Side-chain changes at the interface of a nanobody with ribosomal protein uS8

The target is the small ribosomal subunit protein uS8 from a candidate division WOR-3 bacterium: MDAFADFLTRIRNGFRIRQREVSAPYARMKYELARVLLEEGFISNFQVEGEGHHKRIIISLKYDEDGASVIRGIEMISRQSRRLHVGVDQIPKVIGGLGVAVLTTSRGVMTDRDARRKRVGGEPICKVW

The binder is a nanobody (VHH), with this starting sequence: QVQLQESGGGLVQAGGSLRLSCAASGRTSSLYAMGWFRQAPGKEREFVAAVALIIGRTYNADSVKGRFTISRDNAKNTVSLQMNSLKPEDTAVYYCAANKGPDMDVGSVGYWGQGTQVTVSS

Backbone model:
């Protein structure tokens, strides 16, 4: 299984059963996704613990006052679609701008809105809503 | 089931303002997004503005940016559309829309209101 796809699945399974946290082995891409999720308000926190091959990333999932998950969905954009590097003029508006597409770009991992504002193109990797 | 009720439509002179409101009732906790579409006679229904109810992200169609502002009041399960600097081209039936997912394309919307007429005279 793709390690990034596994990470998204852990997050999805976690909020479906209302876990407080989920964890996965550390990777730079998982860290960058967690940062974006925190900045956009989808999670309450994240931490990196441990060293070497024991290093892990820990996501604190966020729930509203009724106990419903703030993240309603998180999906990997397919590998065929992910291979498409899109220019800034071609960044698709994810769901009329209501969901968040996350892209890798030459200037780092960022949301579709940040990429448009900074006028950089990139490869879409996942969408979250 | 979710029911949507619009209010606030009417006749206004060009350059004027109106505030539309949409109240949601029923199983509203399942909703992700609410927003507004409009349909002028002989034209297809088009997106105007929407808001993600929990995270608060908003999005406006290019044709109304800077003039229309969508806002939400989660305590009352309502969204409002403040329409400023109205033009005759804004004349249409305005429909409240809601969806359980993030898609607010016409074909993806899960729930529609009955519509409220907005008429902008020159």
């Amino acid at each position: 299984m793709d390690a990034f796809a596994d990470f998204l699945t852990r997050i999805r399974n976690g909020f479906r059963i209302r876990q407080r946290e989920v964890s996965a082995p550390y990777a730079r891409m998982k860290y960058e996704l967690a940062r974006v999720l925190l900045e956009e308000g989808f999670i309450s926190n994240f931490q990196v613990e441990g060293e070497g091959h024991h290093k892990r990333i820990i996501i604190s999932l966020k729930y509203d006052e009724d106990g419903a998950s703030v993240i309603r969905g998180i999906e990997m954009i397919s590998r065929q679609s992910r291979r498409l590097h899109v220019g800034v003029d071609q960044i698709p508006k994810v769901i009329g701008g209501l969901g968040v597409a996350v892209l890798t770009t030459s200037r780092g991992v960022m949301t579709d809105r940040d990429a448009r504002r900074k006028r950089v193109g990139g490869e879409p990797i996942c969408k979250v809503w | 089931q979710v029911q949507l009720q619009e209010s606030g439509g009417g006749l206004v002179q060009a350059g004027g303002s109106l505030r539309l409101s949409c109240a949601a009732s029923g199983r509203t906790s399942s909703l992700y997004a609410m927003g507004w579409f409009r349909q002028a006679p002989g034209k297809e229904r088009e997106f105007v503005a929407a808001v993600a109810l929990i995270i608060g992200r908003t999005y406006n169609a290019d044709s109304v940016k800077g003039r229309f502002t969508i806002s939400r009041d989660n305590a009352k399960n309502t969204v409002s559309l403040q329409m400023n600097s109205l033009k005759p081209e804004d004349t249409a039936v305005y429909y409240c829309a809601a969806n359980k997912g993030p898609d607010m394309d016409v074909g993806s919307v899960g729930y529609w209101g009955q519509g409220t007429q907005v008429t902008v005279s020159s």

The site spans target F42, V70, R72 and W129, the stretch from K93 to V100, and helical D112 and R113. Initially, the binder's CDR1 lies against R72 and W129, CDR2 reaches from F42 and V70 across to R113, and CDR3 meets I95 and W129. Residues are numbered sequentially along each chain, without an antibody scheme. All structures and binding effects here come from computation rather than experiment. Each design mutates the baseline, the best binder up to that point, and is compared with it.

The model says that A33S, in CDR1, leaves the interface intact. Alanine and serine both only graze target L98, so the added hydroxyl seems to offer little, and A33 stays.

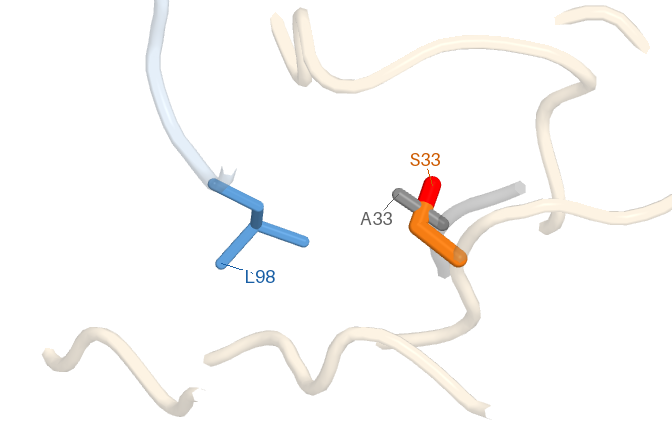
A33S beside target L98, with the old side chain gray, the new one orange and target residues blue. Dashes in these pictures mark polar contacts in a single prediction; only those that persist from model to model count as bonds in the text.

With P102W, in CDR3, the predicted association seems to deteriorate. Proline rests against target I95 and W129, whereas the tryptophan variant cannot be placed reliably on the target. The indole may be too large for this space, although that remains a guess, and the mutation is dropped.

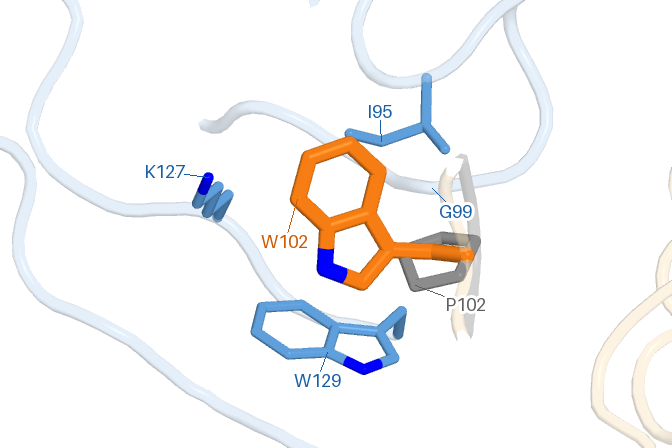
P102W laid onto the earlier design's pose, with target I95, G99, K127 and W129.

Per the model, L31V in CDR1 probably leaves recognition intact. Either side chain makes only marginal contact with target R72, so shortening it appears to cost little. The baseline keeps leucine.

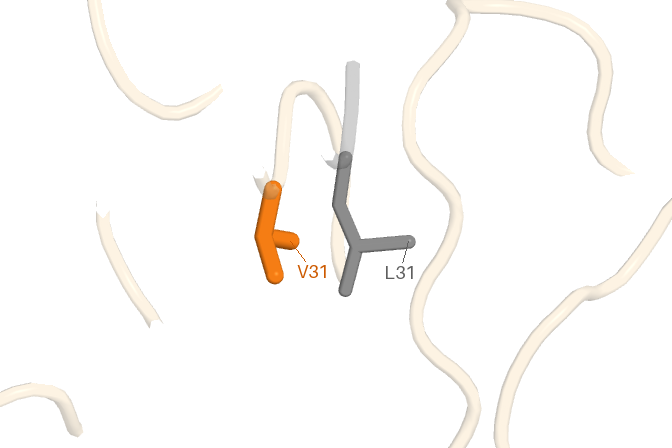
L31V, with no target residue close enough to be drawn.

Following I54N, in CDR2, predicted binding is enhanced. Isoleucine simply leans on target V70, while asparagine keeps that contact and adds a hydrogen bond to the V70 backbone. Elsewhere, the backbone of binder L31 bonds to target R72, binder A52 meets L98, and binder R57 bonds to the G97 backbone. A compact amide plausibly suits this spot because it can satisfy a main-chain polar group that a hydrocarbon cannot. This design becomes the baseline.

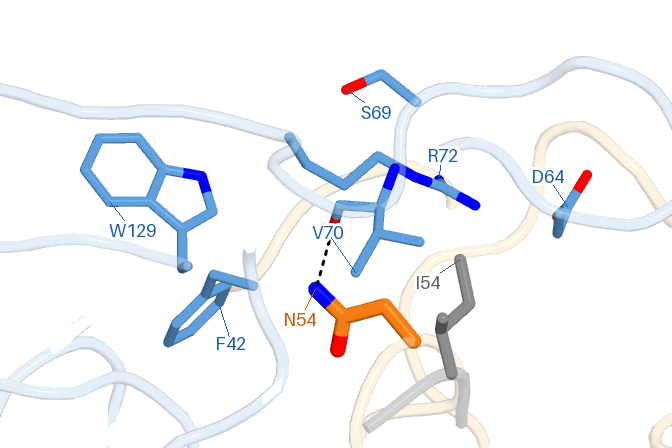
I54N among target F42, D64, S69, V70, R72 and W129.

T58S/S108D is expected to leave affinity intact. In CDR2, residue 58 bonds to target R113 through its backbone, which serine does as readily as threonine. Residue 108, in CDR3, has no lasting contact in either form. Neither mutation is kept.

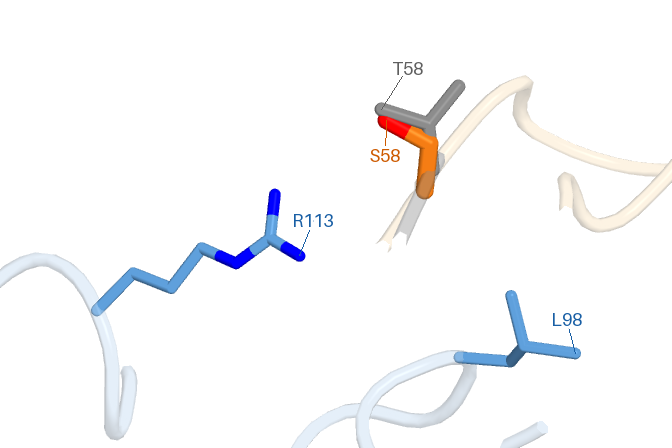
T58S near target L98 and R113.

The model says that N54Y weakens the interface. Tyrosine gives up both interactions with target V70 and instead contacts and hydrogen-bonds to D64. CDR1 gains hydrogen bonds, but binder A52 leaves target L98 and binder R57 loses its bond to G97. The long ring seems to overshoot the backbone that asparagine reaches, so N54 stays.

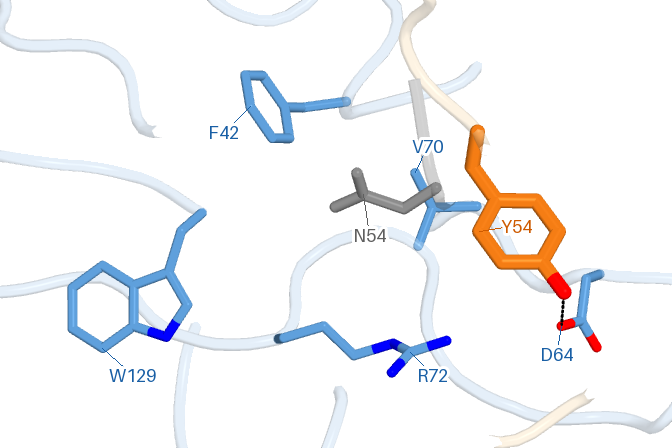
N54Y with target F42, D64, V70, R72 and W129.

With I55Y/D103E, the modelled association seems to deteriorate. In CDR2, tyrosine retains the isoleucine's contact with target F42 and extends to V100, while in CDR3 residue 103 shifts from brushing I95 to brushing G96 and G97. Binder N54 and Y59 gain contacts, but A52 and R57 part from target L98, and R57 loses its bond to G97. This design alone cannot assign the loss to either mutation, and the pair is rejected.

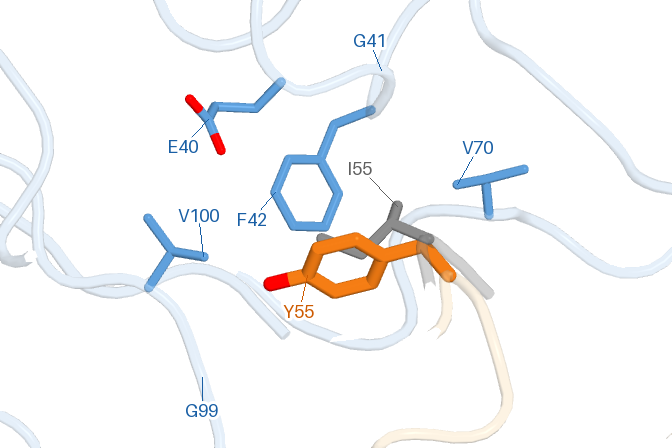
I55Y with target E40, G41, F42, V70, G99 and V100.

Per the model, N54G probably impairs recognition. Glycine has no steady contact with the target, and binder R57 loses its hold on G97, L98 and G99, despite a new main-chain bond between binder P102 and target L98. Asparagine is retained. Of the four residues tried here, it alone bonds to the V70 backbone, which suggests that both length and polarity matter.

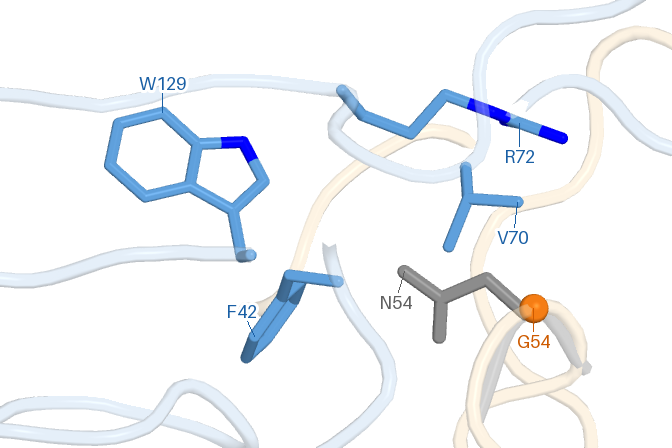
N54G with target F42, V70, R72 and W129.

Following D103E on its own, predicted binding is enhanced. Aspartate just reaches target I95 and glutamate has no persistent contact, so the contacts do not explain the gain. The result does point to I55Y as the likely liability in the earlier pair, perhaps because its ring crowds the space near F42. E103 joins N54 in the baseline.

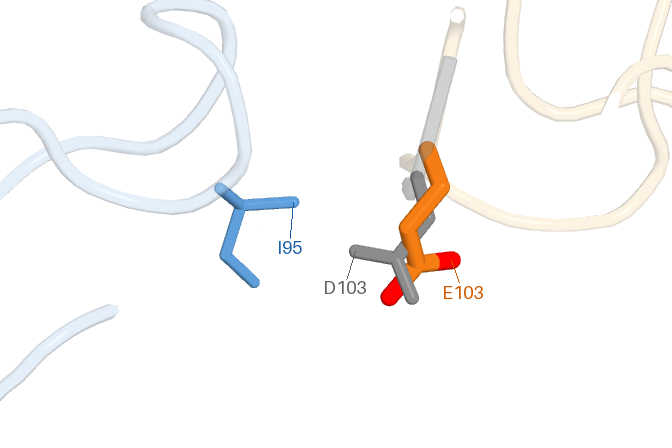
D103E near target I95.

K100P, in CDR3, is expected to leave affinity intact. Lysine makes no stable contact and proline only skims target R72, so the charge here seems dispensable. The baseline is unchanged.

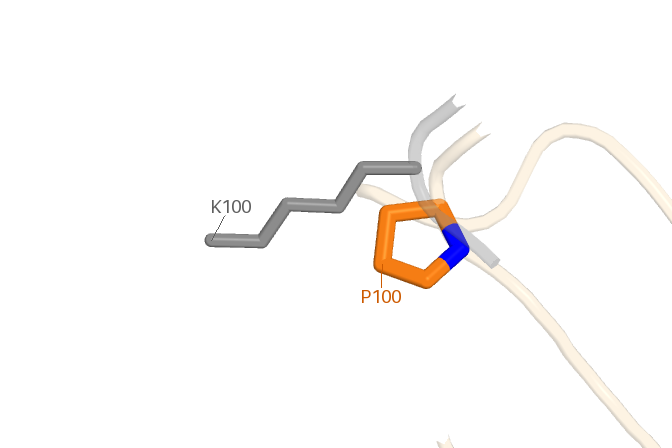
K100P, with no target residue near enough to be shown.

The model says that Y59S/P102G greatly strengthens the interface. In CDR2, Y59 bonds to target K93 and lies along K93, G96 and G97, whereas serine makes a hydrogen bond to the G96 backbone. G102 gives up the proline's contact with W129 and only brushes I95. Meanwhile, binder Y32 settles against I95, and binder E103 against I95 and G96. Smaller residues may let the binder close around this glycine-rich target loop, whose backbone is unusually accessible. Neither mutation is tested alone, so they share the credit and enter the baseline together.

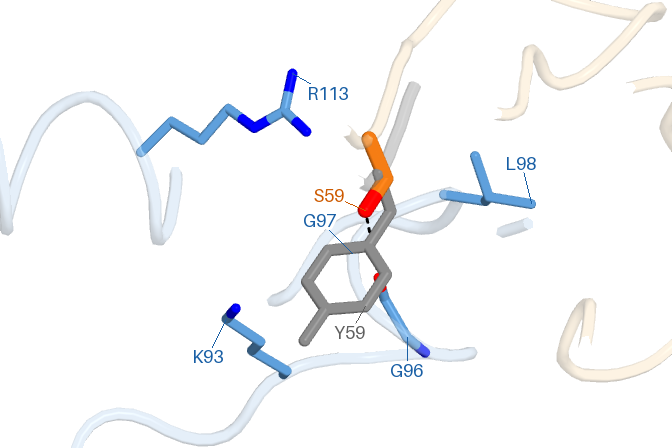
Y59S with target K93, G96, G97, L98 and R113.

With E103A, the predicted association seems to hold. Glutamate now lies against target I95 and G96 and bonds to the G96 backbone, while alanine touches both only lightly. Those contacts therefore appear to be worth little, and the earlier gain may owe more to removing aspartate than to adding glutamate. E103 remains.

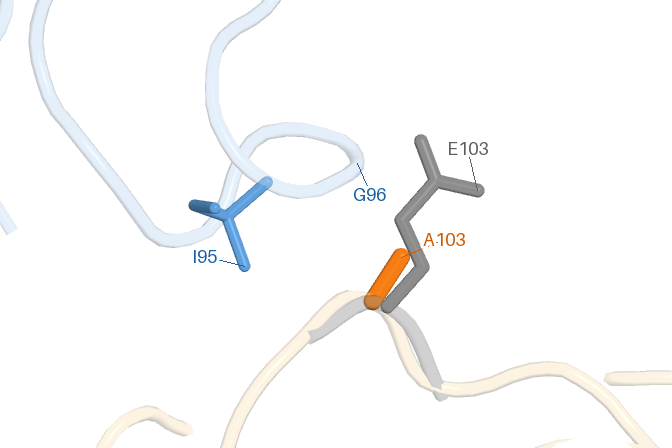
E103A beside target I95 and G96.

Per the model, R57Q in CDR2 probably leaves recognition intact. Glutamine preserves the bonds to the backbone of target G97 and G99 and the contacts with L98 and R113, but loses the contact with V100 and the salt bridge to D112. It also removes a positive charge from beside R113, which may offset that loss. Backbone bonding thus seems more important here than charge. The baseline keeps arginine.

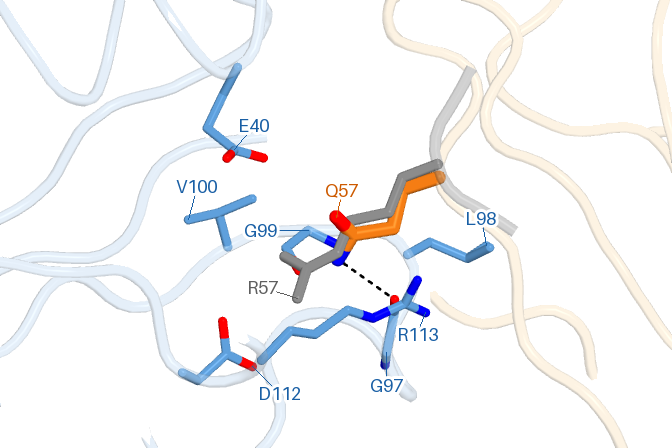
R57Q with target E40, G97, L98, G99, V100, D112 and R113.

Following A33M/R57Q, predicted binding is sharply reduced. Glutamine makes the same contacts as it does alone, while methionine presses against target L98, which alanine merely grazes. Binder Y32 and M104 gain interactions with the target loop, and binder E103 loses its packing against I95 and G96. Because R57Q alone is neutral, A33M is the likely cause, at least in this pairing. A position that accepts alanine or serine may lack room for methionine, and the design is discarded.

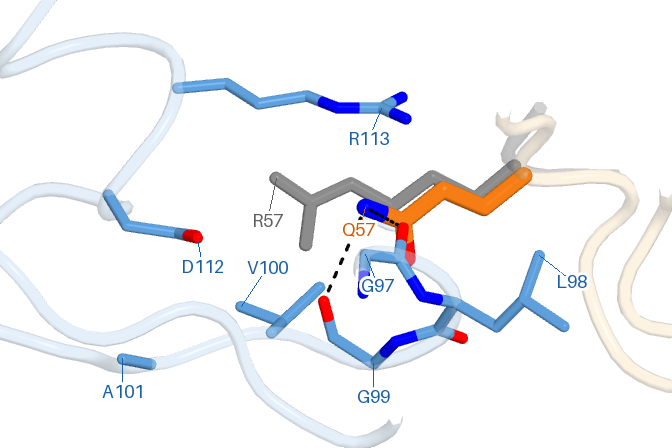
R57Q in the A33M/R57Q design, with target G97, L98, G99, V100, A101, D112 and R113.

S29G, in CDR1, is expected to leave affinity intact. Serine rests against target D66 and glycine hardly reaches it, which suggests that this contact contributes little. S29 stays.

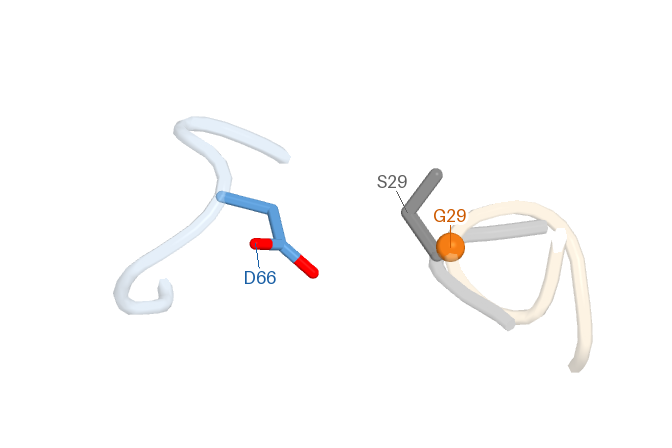
S29G next to target D66.

The best design overall carries I54N/Y59S/P102G/D103E, has a confidently modelled interface, and is predicted to bind far better than the starting nanobody: QVQLQESGGGLVQAGGSLRLSCAASGRTSSLYAMGWFRQAPGKEREFVAAVALNIGRTSNADSVKGRFTISRDNAKNTVSLQMNSLKPEDTAVYYCAANKGGEMDVGSVGYWGQGTQVTVSS

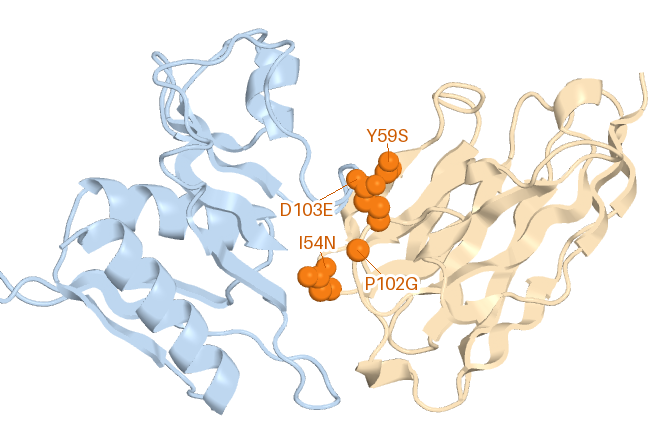
The whole final complex, with the target pale blue, the binder pale orange and the side chains that differ from the start as orange spheres.

Against this target, the predictions favor modestly sized polar side chains that reach exposed backbone. The binder does best with asparagine at 54 for target V70, arginine or glutamine at 57 for G97 and G99, and serine at 59 for G96, paired with glycine at 102. Around these bonds, binder Y32 covers target R72, I95, L98 and W129, A50 meets L98, and I55 meets F42, although Y32 and A50 are never varied. Binder residues 31 and 58 bond to R72 and R113 through their own backbones and tolerate the conservative changes tried. At 103, glutamate is preferred to aspartate, and alanine serves about as well as glutamate in the final setting, while the salt bridge to target D112 appears optional. The predictions argue against glycine or tyrosine at binder position 54, tryptophan at 102 and, less directly, tyrosine at 55 and methionine at 33, even where the larger residue adds contacts.